The target is a DUF4304 domain-containing protein from Actinomycetes.

Target sequence, possibly a single domain of the protein: MTRRAPWRAPAWFARPAPRILFLRRLADCGIQIREVRVPFRRYRGGFAFAIRLDVADLPVQTITIVFSLACPESPHVYTDGPSDSPHRYSDGALCMWYPADPGERRWNRSDGAPALLGHIVAHLLREEWWRRTGEWPGCEVIHA

Starting nanobody (VHH), numbered sequentially rather than by an antibody scheme: EVQLVESGGGLVQAGGSLRLSCVASGITVSKAVLAWYRQPPGNERDWVATIYGTLILYADSVKGRFTVSRDNAKNTLYLQMNSLEPEDTATYYCWDYLNEIWGQGTLVTVSS

In silico complex, binder last:
């Protein structure tokens, strides 16, 4: 008979102080934040919030950021903007980096919430450039 | 070809000020998503600030002391550092999120 591990530390966002501090860093930068319900049942028990971003000449987008219990250190990011993209997961989440990428190319939670916005904006700009030109700017990693 | 070249680092006493420059080529800084990062001796790179259009974001440790700006005519990003502390000692890098390019870095040493 197999048992689950005796106990595991709760996800960082389960504790109020780290969660509040994470969001406060965005609020201190003038970003309006709304904590929201997770967008899919598989994220039950996760931490989700929404912000609004003005990217290029597109209408203002609502960006939903989700930290799941399965992936508490690496967010899933969704948008209500244009969906056509060569670098999204099948559920629509932005594919901004791969787990095997060097740490400098990925976002780490220690970087803080505002740094994540830079990655998000850049990805949305890459998508819009691709929609207009057919070419993906920057490095494109092809996985077999 | 995108290149970023930082300059302006040096030795400064605590409480002092220093301005770093990041000269870009191959991109237009006014349309780019650019950031400053820093790497303290023996530590990993830490995010400092990001600029995109009118959006300017700062790490808590530098907010109120550091200011990011651009000079579009010179295609240059600046980091104005005031009220420097010994903990600000690091190699400072600029980063282009879109093309995923680092500059070579410029060393800032803050003496107590």
């Amino acid at each position: 008979m197999t048992r689950r591990a005796p106990w595991r530390a709760p996800a960082w966002f389960a504790r109020p102080a780290p969660r509040i501090l994470f969001l406060r860093r965005l609020a201190d930068c003038g970003i309006q934040i709304r904590e929201v319900r997770v967008p899919f049942r598989r994220y039950r028990g996760g931490f989700a919030f929404a912000i609004r971003l003005d990217v290029a000449d597109l209408p203002v987008q609502t960006i939903t950021i989700v930290f799941s219990l399965a992936c508490p250190e690496s967010p899933h990011v969704y948008t209500d903007g244009p969906s056509d993209s060569p670098h999204r997961y099948s559920d629509g989440a932005l594919c901004m980096w791969y787990p095997a990428d060097p740490g400098e190319r990925r976002w780490n939670r220690s970087d803080g919430a505002p740094a994540l916005l830079g990655h998000i904006v850049a990805h949305l700009l890459r998508e819009e450039w691709w929609r207009r030109t057919g070419e993906w700017p920057g490095c494109e990693v092809i996985h077999a | 070809e995108v290149q970023l070249v930082e300059s302006g680092g040096g030795l400064v006493q605590a409480g002092g000020s220093l301005r770093l420059s990041c000269v870009a080529s191959g991109i237009t800084v006014s349309k780019a998503v650019l950031a400053w990062y820093r790497q303290p001796p023996g530590n990993e790179r830490d995010w400092v600030a990001t600029i995109y259009g009118t959006l300017i974001l700062y790490a808590d440790s530098v907010k109120g002391r550091f200011t990011v700006s651009r000079d579009n005519a010179k295609n240059t990003l600046y980091l104005q550092m005031n009220s420097l502390e010994p903990e600000d000692t690091a190699t400072y890098y600029c980063w282009d999120y879109l093309n995923e390019i680092w500059g070579q870095g410029t060393l800032v040493t803050v003496s107590s």

Nothing here is measured; every structure and every effect on binding is a model's prediction.

## Variant 1: Val33Lys

The first change puts lysine in place of Val33, a residue in the binder's CDR1 that only grazes target Gly118, Val121, Ala122 and Leu125. Carrying Val33Lys, the modelled complex appears far less stable than with the parent sequence, which is kept. The variant has no reliable pose. A likely reason is that this nonpolar stretch of helix offers no partner for a buried charge.

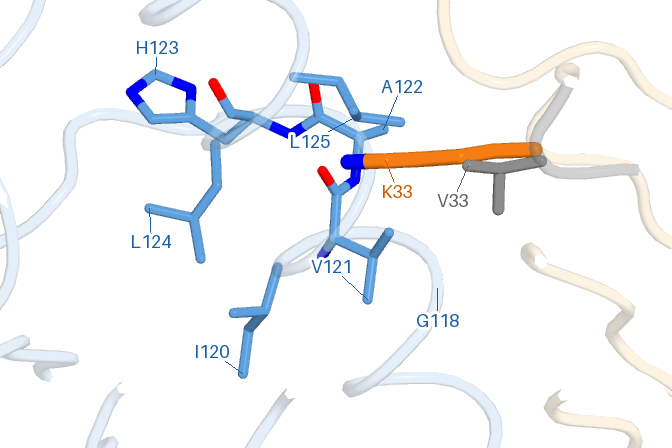
Val33Lys laid onto the parent's pose near target Gly118, Val121, Ala122 and Leu125, with the old side chain gray, the new one orange and target residues blue. Only one of the repeated predictions is pictured each time, with dashes for its possible hydrogen bonds; a bond that most other predictions lack is treated as absent in the text.

## Variant 2: Tyr97Pro

Binder Tyr97, in CDR3, lies against target Gly118, His119 and Ala122, and its backbone hydrogen-bonds to Arg126. For the Tyr97Pro variant, predicted binding is far worse, and the change is dropped. No trustworthy arrangement of the complex emerges. Proline restricts the backbone and may bend the loop away from the shape that meets the arginine.

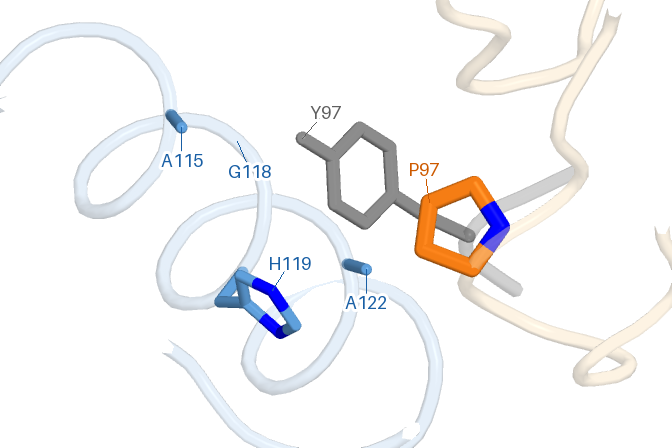
Tyr97Pro beside target Gly118, His119 and Ala122.

## Variant 3: Leu57Asn

Leu57, in the binder's CDR2, sits in a hydrophobic patch formed by target Cys29, Pro114 and Leu117. If Leu57Asn is tested, it should come out behind the parent sequence, so leucine stays. Asparagine still touches Cys29 and Pro114 but loses Leu117. Although close to leucine in size, its polar amide probably suits the patch poorly.

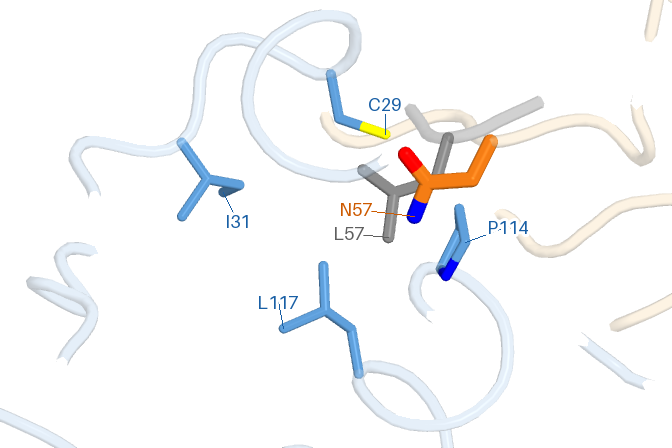
Leu57Asn among target Cys29, Ile31, Pro114 and Leu117.

## Variant 4: Tyr52Phe

Binder Tyr52, in CDR2, rests on target Val121 and Leu125 and hydrogen-bonds to the backbone of Ala56. With Tyr52Phe, binding drops sharply, per the model, and the parent sequence stands. The variant cannot be placed with confidence. Phenylalanine lacks only the hydroxyl, which suggests that the hydrogen bond helps anchor this loop.

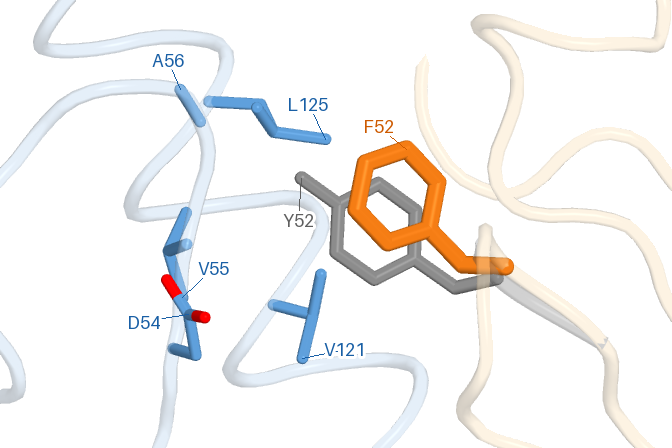
Tyr52Phe laid onto the parent's pose near target Ala56, Val121 and Leu125.

## Variant 5: Leu98Gln

In the binder's CDR3, Leu98 touches target Leu125 and makes a backbone hydrogen bond to Arg126. Carrying Leu98Gln, the complex is predicted to be less stable than the parent's, so leucine is retained. Glutamine keeps both interactions, and the contacts do not explain the loss. A polar side chain may simply gain less from lying against a leucine.

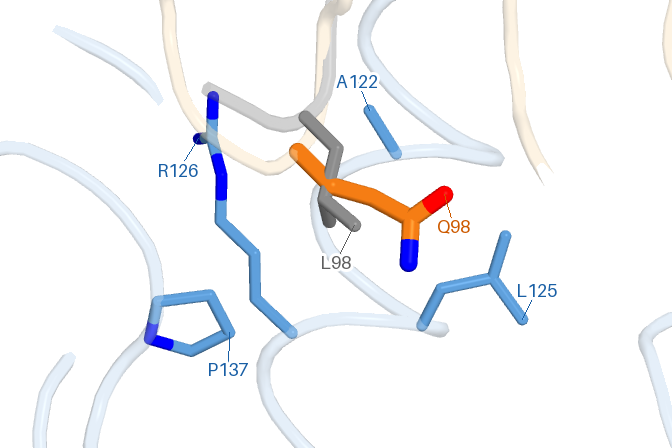
Leu98Gln near target Ala122, Leu125, Arg126 and Pro137.

## Variant 6: Leu57Ile

This change replaces binder Leu57, which contacts target Cys29, Pro114 and Leu117, with its isomer. For the Leu57Ile variant, computed binding is far worse than the parent's, and the change is set aside. Isoleucine reaches Cys29 and Pro114 but, like asparagine, misses Leu117. Shape therefore seems to matter as well as hydrophobicity, though the lost contact hardly accounts for so large a drop.

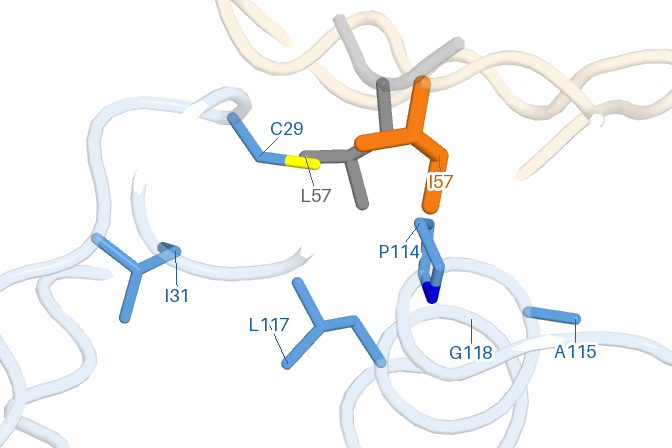
Leu57Ile among target Cys29, Pro114 and Leu117.

## Variant 7: Glu100Tyr

Glu100, in the binder's CDR3, forms salt bridges with target Arg105 and Arg126 and lies against the latter. If Glu100Tyr is tested, it should come out ahead, and this variant becomes the parent sequence.

Tyrosine gives up the salt bridges but hydrogen-bonds to target Arg126 and packs against Arg126, Gly138 and Cys139. Binder Val33 also settles onto target Ala122. Exposed salt bridges often contribute little because water competes for both charges, so a ring that covers more surface while keeping a polar contact may be the better trade.

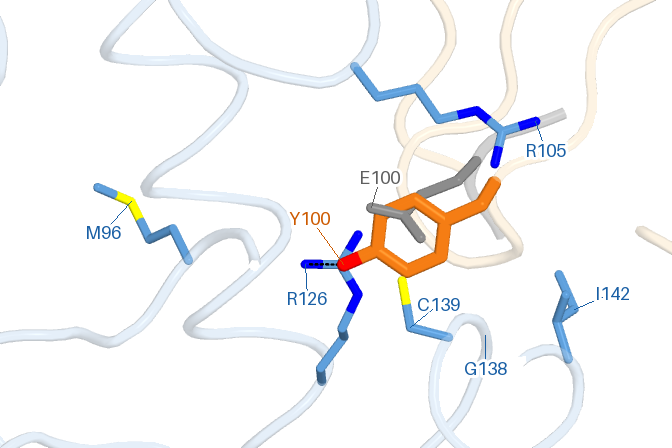
Glu100Tyr with target Arg105, Arg126, Gly138 and Cys139.

## Variant 8: Tyr52His

In the new parent sequence, binder Tyr52 touches target Val55, Ala56, Val121 and Leu125, and hydrogen-bonds to Asp57 and the Ala56 backbone. With Tyr52His, binding holds about steady, per the model, and tyrosine stays.

Histidine preserves the Ala56 hydrogen bond and the packing against Val121 and Leu125, while binder Lys31 gains a salt bridge to target Asp57. A ring with a polar group seems to cover the essentials, and the new salt bridge may offset what is lost.

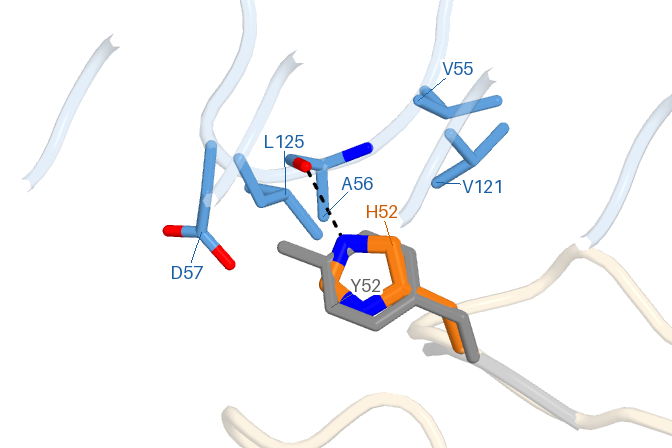
Tyr52His near target Ala56, Asp57, Val121 and Leu125.

## Variant 9: Tyr52Lys

Here lysine replaces binder Tyr52, which links the target's Val55 to Asp57 loop with helix residues Val121 and Leu125. Carrying Tyr52Lys, the modelled complex appears less stable than the parent's, and the change is not kept. Lysine lies along Val55, Val121 and Leu125 and forms a salt bridge with Asp57, but the Ala56 hydrogen bond is gone. The charge pair apparently cannot replace that bond and a rigid ring.

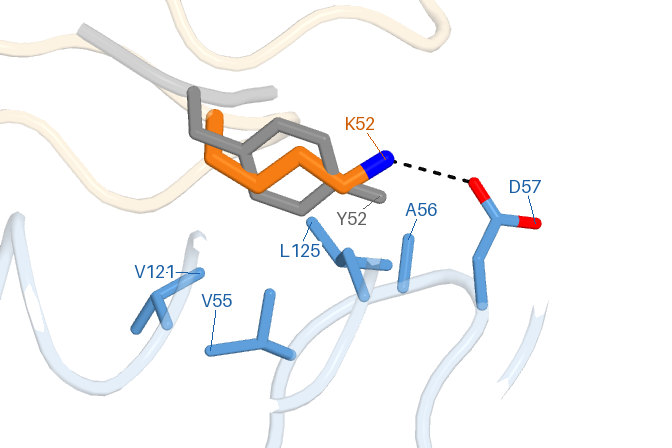
Tyr52Lys near target Val55, Asp57, Val121 and Leu125.

## Variant 10: Leu98Lys

Binder Leu98 rests against target Ala122 in the current parent sequence. For the Leu98Lys variant, the interface is predicted to bind worse, so leucine remains. The lysine makes a backbone hydrogen bond to target Arg126 and touches Pro137, but leaves Ala122. Together with the glutamine result, this suggests a preference for a nonpolar side chain facing the helix.

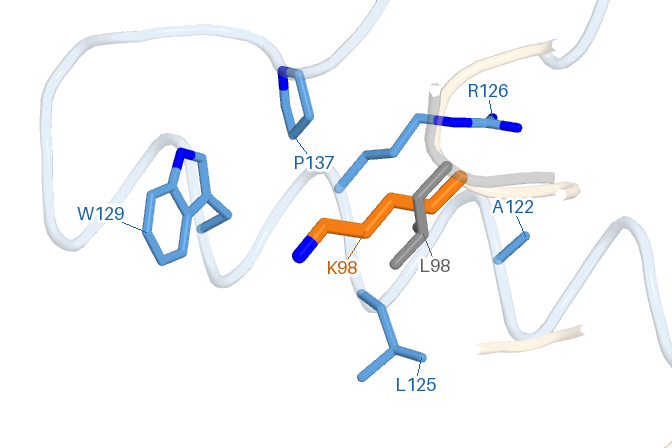
Leu98Lys near target Ala122, Arg126 and Pro137.

## Variant 11: Tyr52Ser

This change keeps a hydroxyl at binder position 52 but removes the ring that contacts target Val55, Ala56, Val121 and Leu125. If Tyr52Ser is tested, it should fall far behind the parent sequence, which carries on unchanged. The model finds no convincing pose. Serine is probably too short to reach the Ala56 backbone or cover the hydrophobic surface nearby.

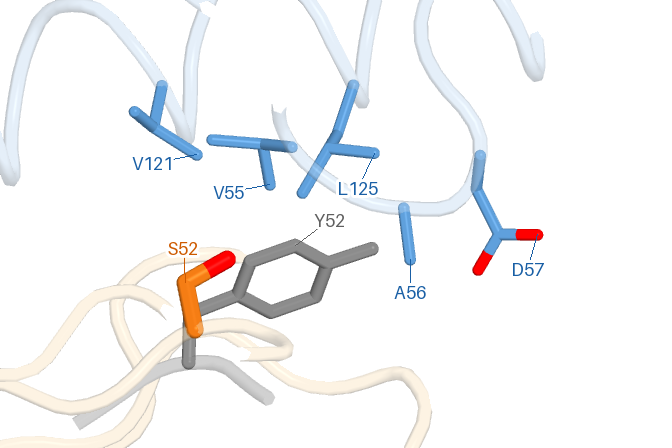
Tyr52Ser with target Val55, Ala56, Asp57, Val121 and Leu125.

## Variant 12: Val33Tyr

Binder Val33 now touches target Ala122. With Val33Tyr, computed binding drops relative to the parent sequence, and valine is kept.

Tyrosine hydrogen-bonds to the backbone of target Gly118 and covers Gly118, Val121, Ala122 and Leu125. Binder Leu55 gains contact with target Val121, and binder Leu98 a backbone hydrogen bond to target Gly138. However, binder Tyr52 loses target Val121, and binder Tyr97 loses target Gly118 and His119. The bulky ring seems to win its contacts by displacing its neighbours.

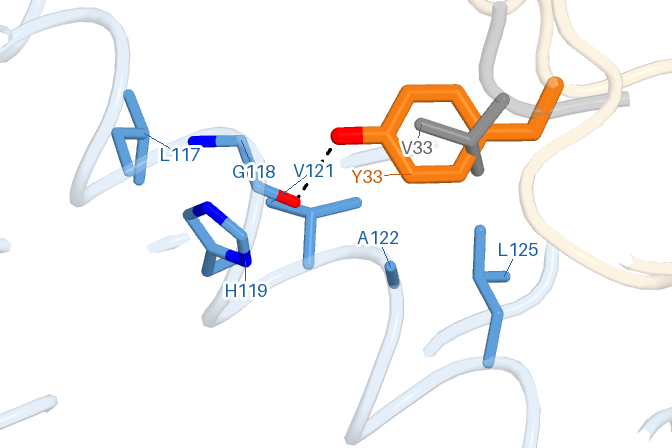
Val33Tyr against target Gly118, Val121, Ala122 and Leu125.

## Variant 13: Tyr97Thr

Threonine replaces binder Tyr97, which contacts target Gly118, His119 and Ala122 and bonds through its backbone to Arg126. Carrying Tyr97Thr, the modelled complex appears more stable than the parent's, and the change joins Glu100Tyr in the parent sequence.

Threonine keeps only the backbone bond. Elsewhere, binder Tyr37 meets target Glu104, binder Lys63 trades a hydrogen bond to the backbone of target Asp28 for a salt bridge with that residue, and the backbone of binder Leu98 bonds to target Arg126. Binder Val33 and Leu98 both lose target Ala122. A smaller side chain may let the nanobody reseat itself, without the backbone restriction of proline.

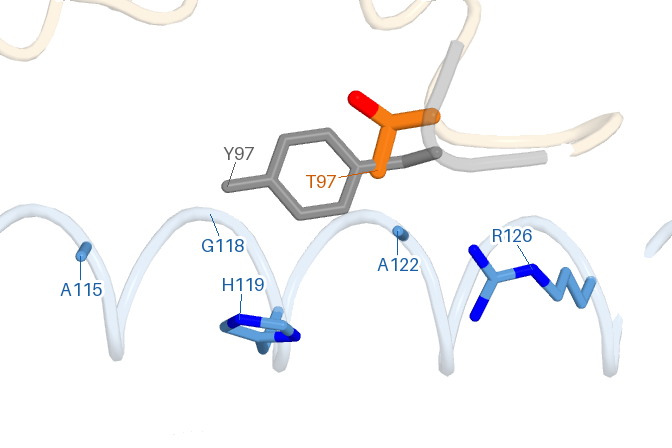
Tyr97Thr beside target Gly118, His119, Ala122 and Arg126.

## Variant 14: Tyr100Pro

Binder Tyr100 now lies against target Arg105, Arg126 and Gly138 and hydrogen-bonds to Arg126. For the Tyr100Pro variant, expected binding is far worse than the parent's, so tyrosine stays. There is no dependable pose to inspect. Proline offers neither an aromatic face nor a hydroxyl, and it may also distort CDR3.

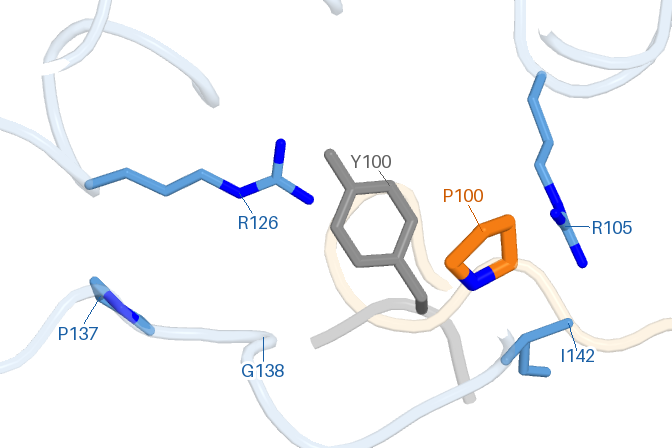
Tyr100Pro near target Arg105, Arg126 and Gly138.

## Variant 15: Tyr52Phe

This change recurs on the Tyr97Thr/Glu100Tyr parent sequence, where binder Tyr52 touches target Val55, Val121 and Leu125 and hydrogen-bonds to the Ala56 backbone. If Tyr52Phe is tested here, it should come out far behind, and it is not carried forward.

Phenylalanine keeps the packing but lacks the hydrogen bond, which strengthens the inference that the bond matters. The effects also spread: binder Tyr37 leaves target Glu104, and binder Leu98 shifts from target Arg126 and Pro137 to Ala122.

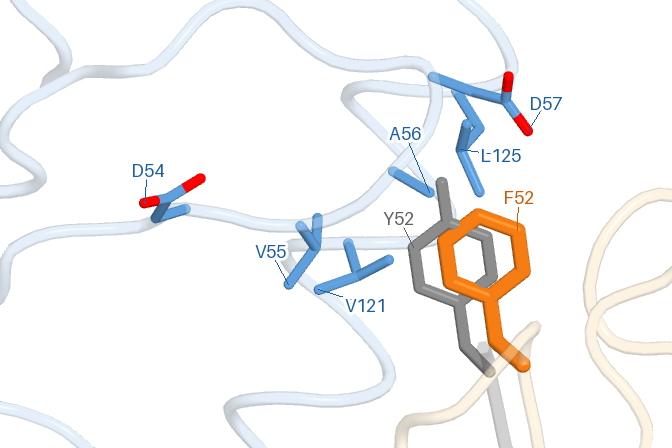
Tyr52Phe near target Val55, Ala56, Val121 and Leu125.

## Variant 16: Tyr100Asn

Asparagine takes the place of binder Tyr100, whose partners are target Arg105, Arg126 and Gly138. With Tyr100Asn, binding drops steeply, per the model, and the parent sequence is retained. The model does not settle on a bound structure. Asparagine can form hydrogen bonds and leaves the backbone flexible, so tyrosine's reach and broad ring are probably what it lacks.

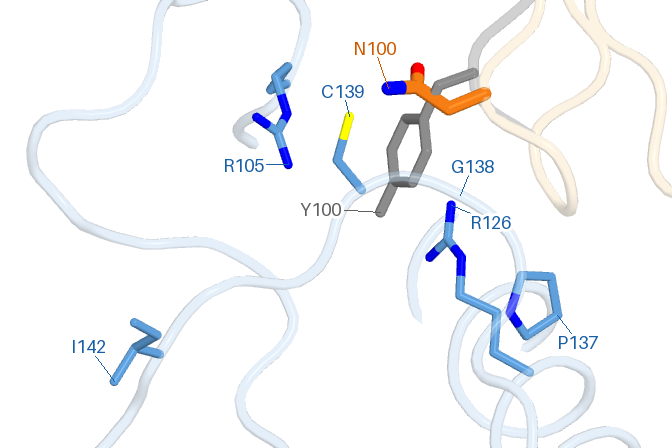
Tyr100Asn near target Arg105, Arg126, Gly138 and Cys139.

## Variant 17: Val33Met

In this parent sequence, binder Val33 only brushes target Val121 and Leu125. Carrying Val33Met, the complex is predicted to be more stable, and the change is kept.

Methionine packs against target Gly118, Val121 and Ala122. Binder Tyr52 loses target Val121 but gains packing with Ala56 and a hydrogen bond to Asp57. Binder Leu98 regains target Ala122 while losing its backbone bond to Arg126, and binder Leu55 leaves target Leu117. A flexible, nonpolar chain plausibly fills the gap without lysine's charge or tyrosine's bulk, although those changes are made on earlier parents.

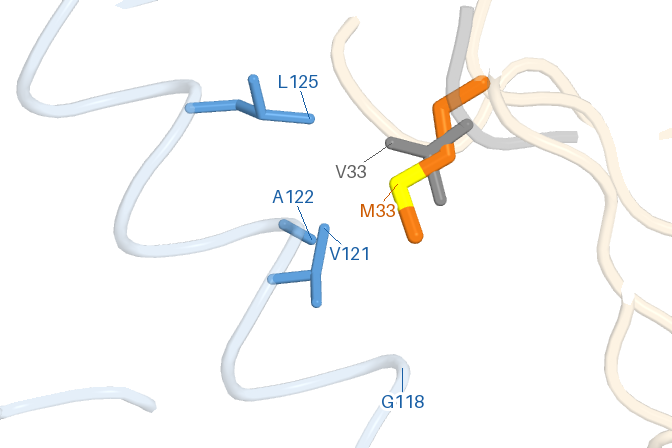
Val33Met against target Gly118, Val121, Ala122 and Leu125.

## The resulting design

The best design overall is Val33Met/Tyr97Thr/Glu100Tyr. It is predicted to bind far better than the starting nanobody, and its interface is modelled with confidence.

Final sequence: EVQLVESGGGLVQAGGSLRLSCVASGITVSKAMLAWYRQPPGNERDWVATIYGTLILYADSVKGRFTVSRDNAKNTLYLQMNSLEPEDTATYYCWDTLNYIWGQGTLVTVSS

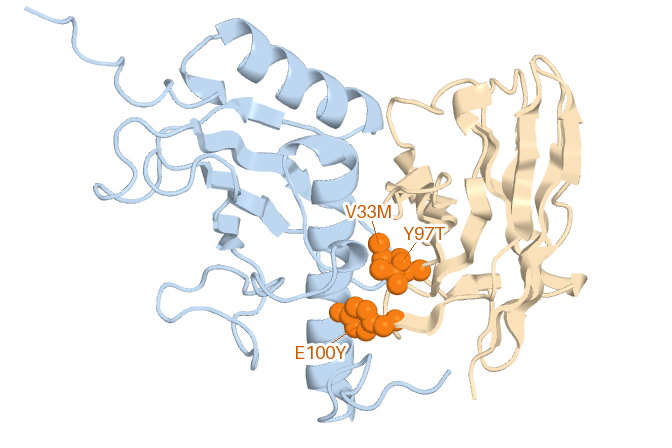
The whole final complex, with the target pale blue, the binder pale orange and the Val33Met/Tyr97Thr/Glu100Tyr side chains as orange spheres.

## What this target wants from a binder

The predictions favor well-fitted nonpolar side chains along the target helix from Pro114 to Leu125: methionine at binder position 33 and leucine at 57 and 98. On either side, they favor rings that can also hydrogen-bond. Binder position 52 takes tyrosine, or about equally histidine, to reach the backbone of target Ala56, and position 100 takes tyrosine against target Arg105, Arg126 and Gly138. At binder position 97, compact threonine is preferred to tyrosine and preserves the backbone bond to target Arg126.

The framework completes the modelled interface, although no variant tests it. Binder Trp47 covers target Pro114 and Ala115, and binder Tyr37 and Trp102 join CDR3's Trp95 around target Glu104. Binder Asp60 and Lys63 pair with target Arg25 and Asp28, respectively.

The predictions disfavor a charge or a bulky ring at binder position 33, polar replacements for Leu57 or Leu98, and even isoleucine at 57. They also argue against proline at 97 or 100, a short side chain at 100, and giving up either the ring or its hydrogen-bonding group at 52.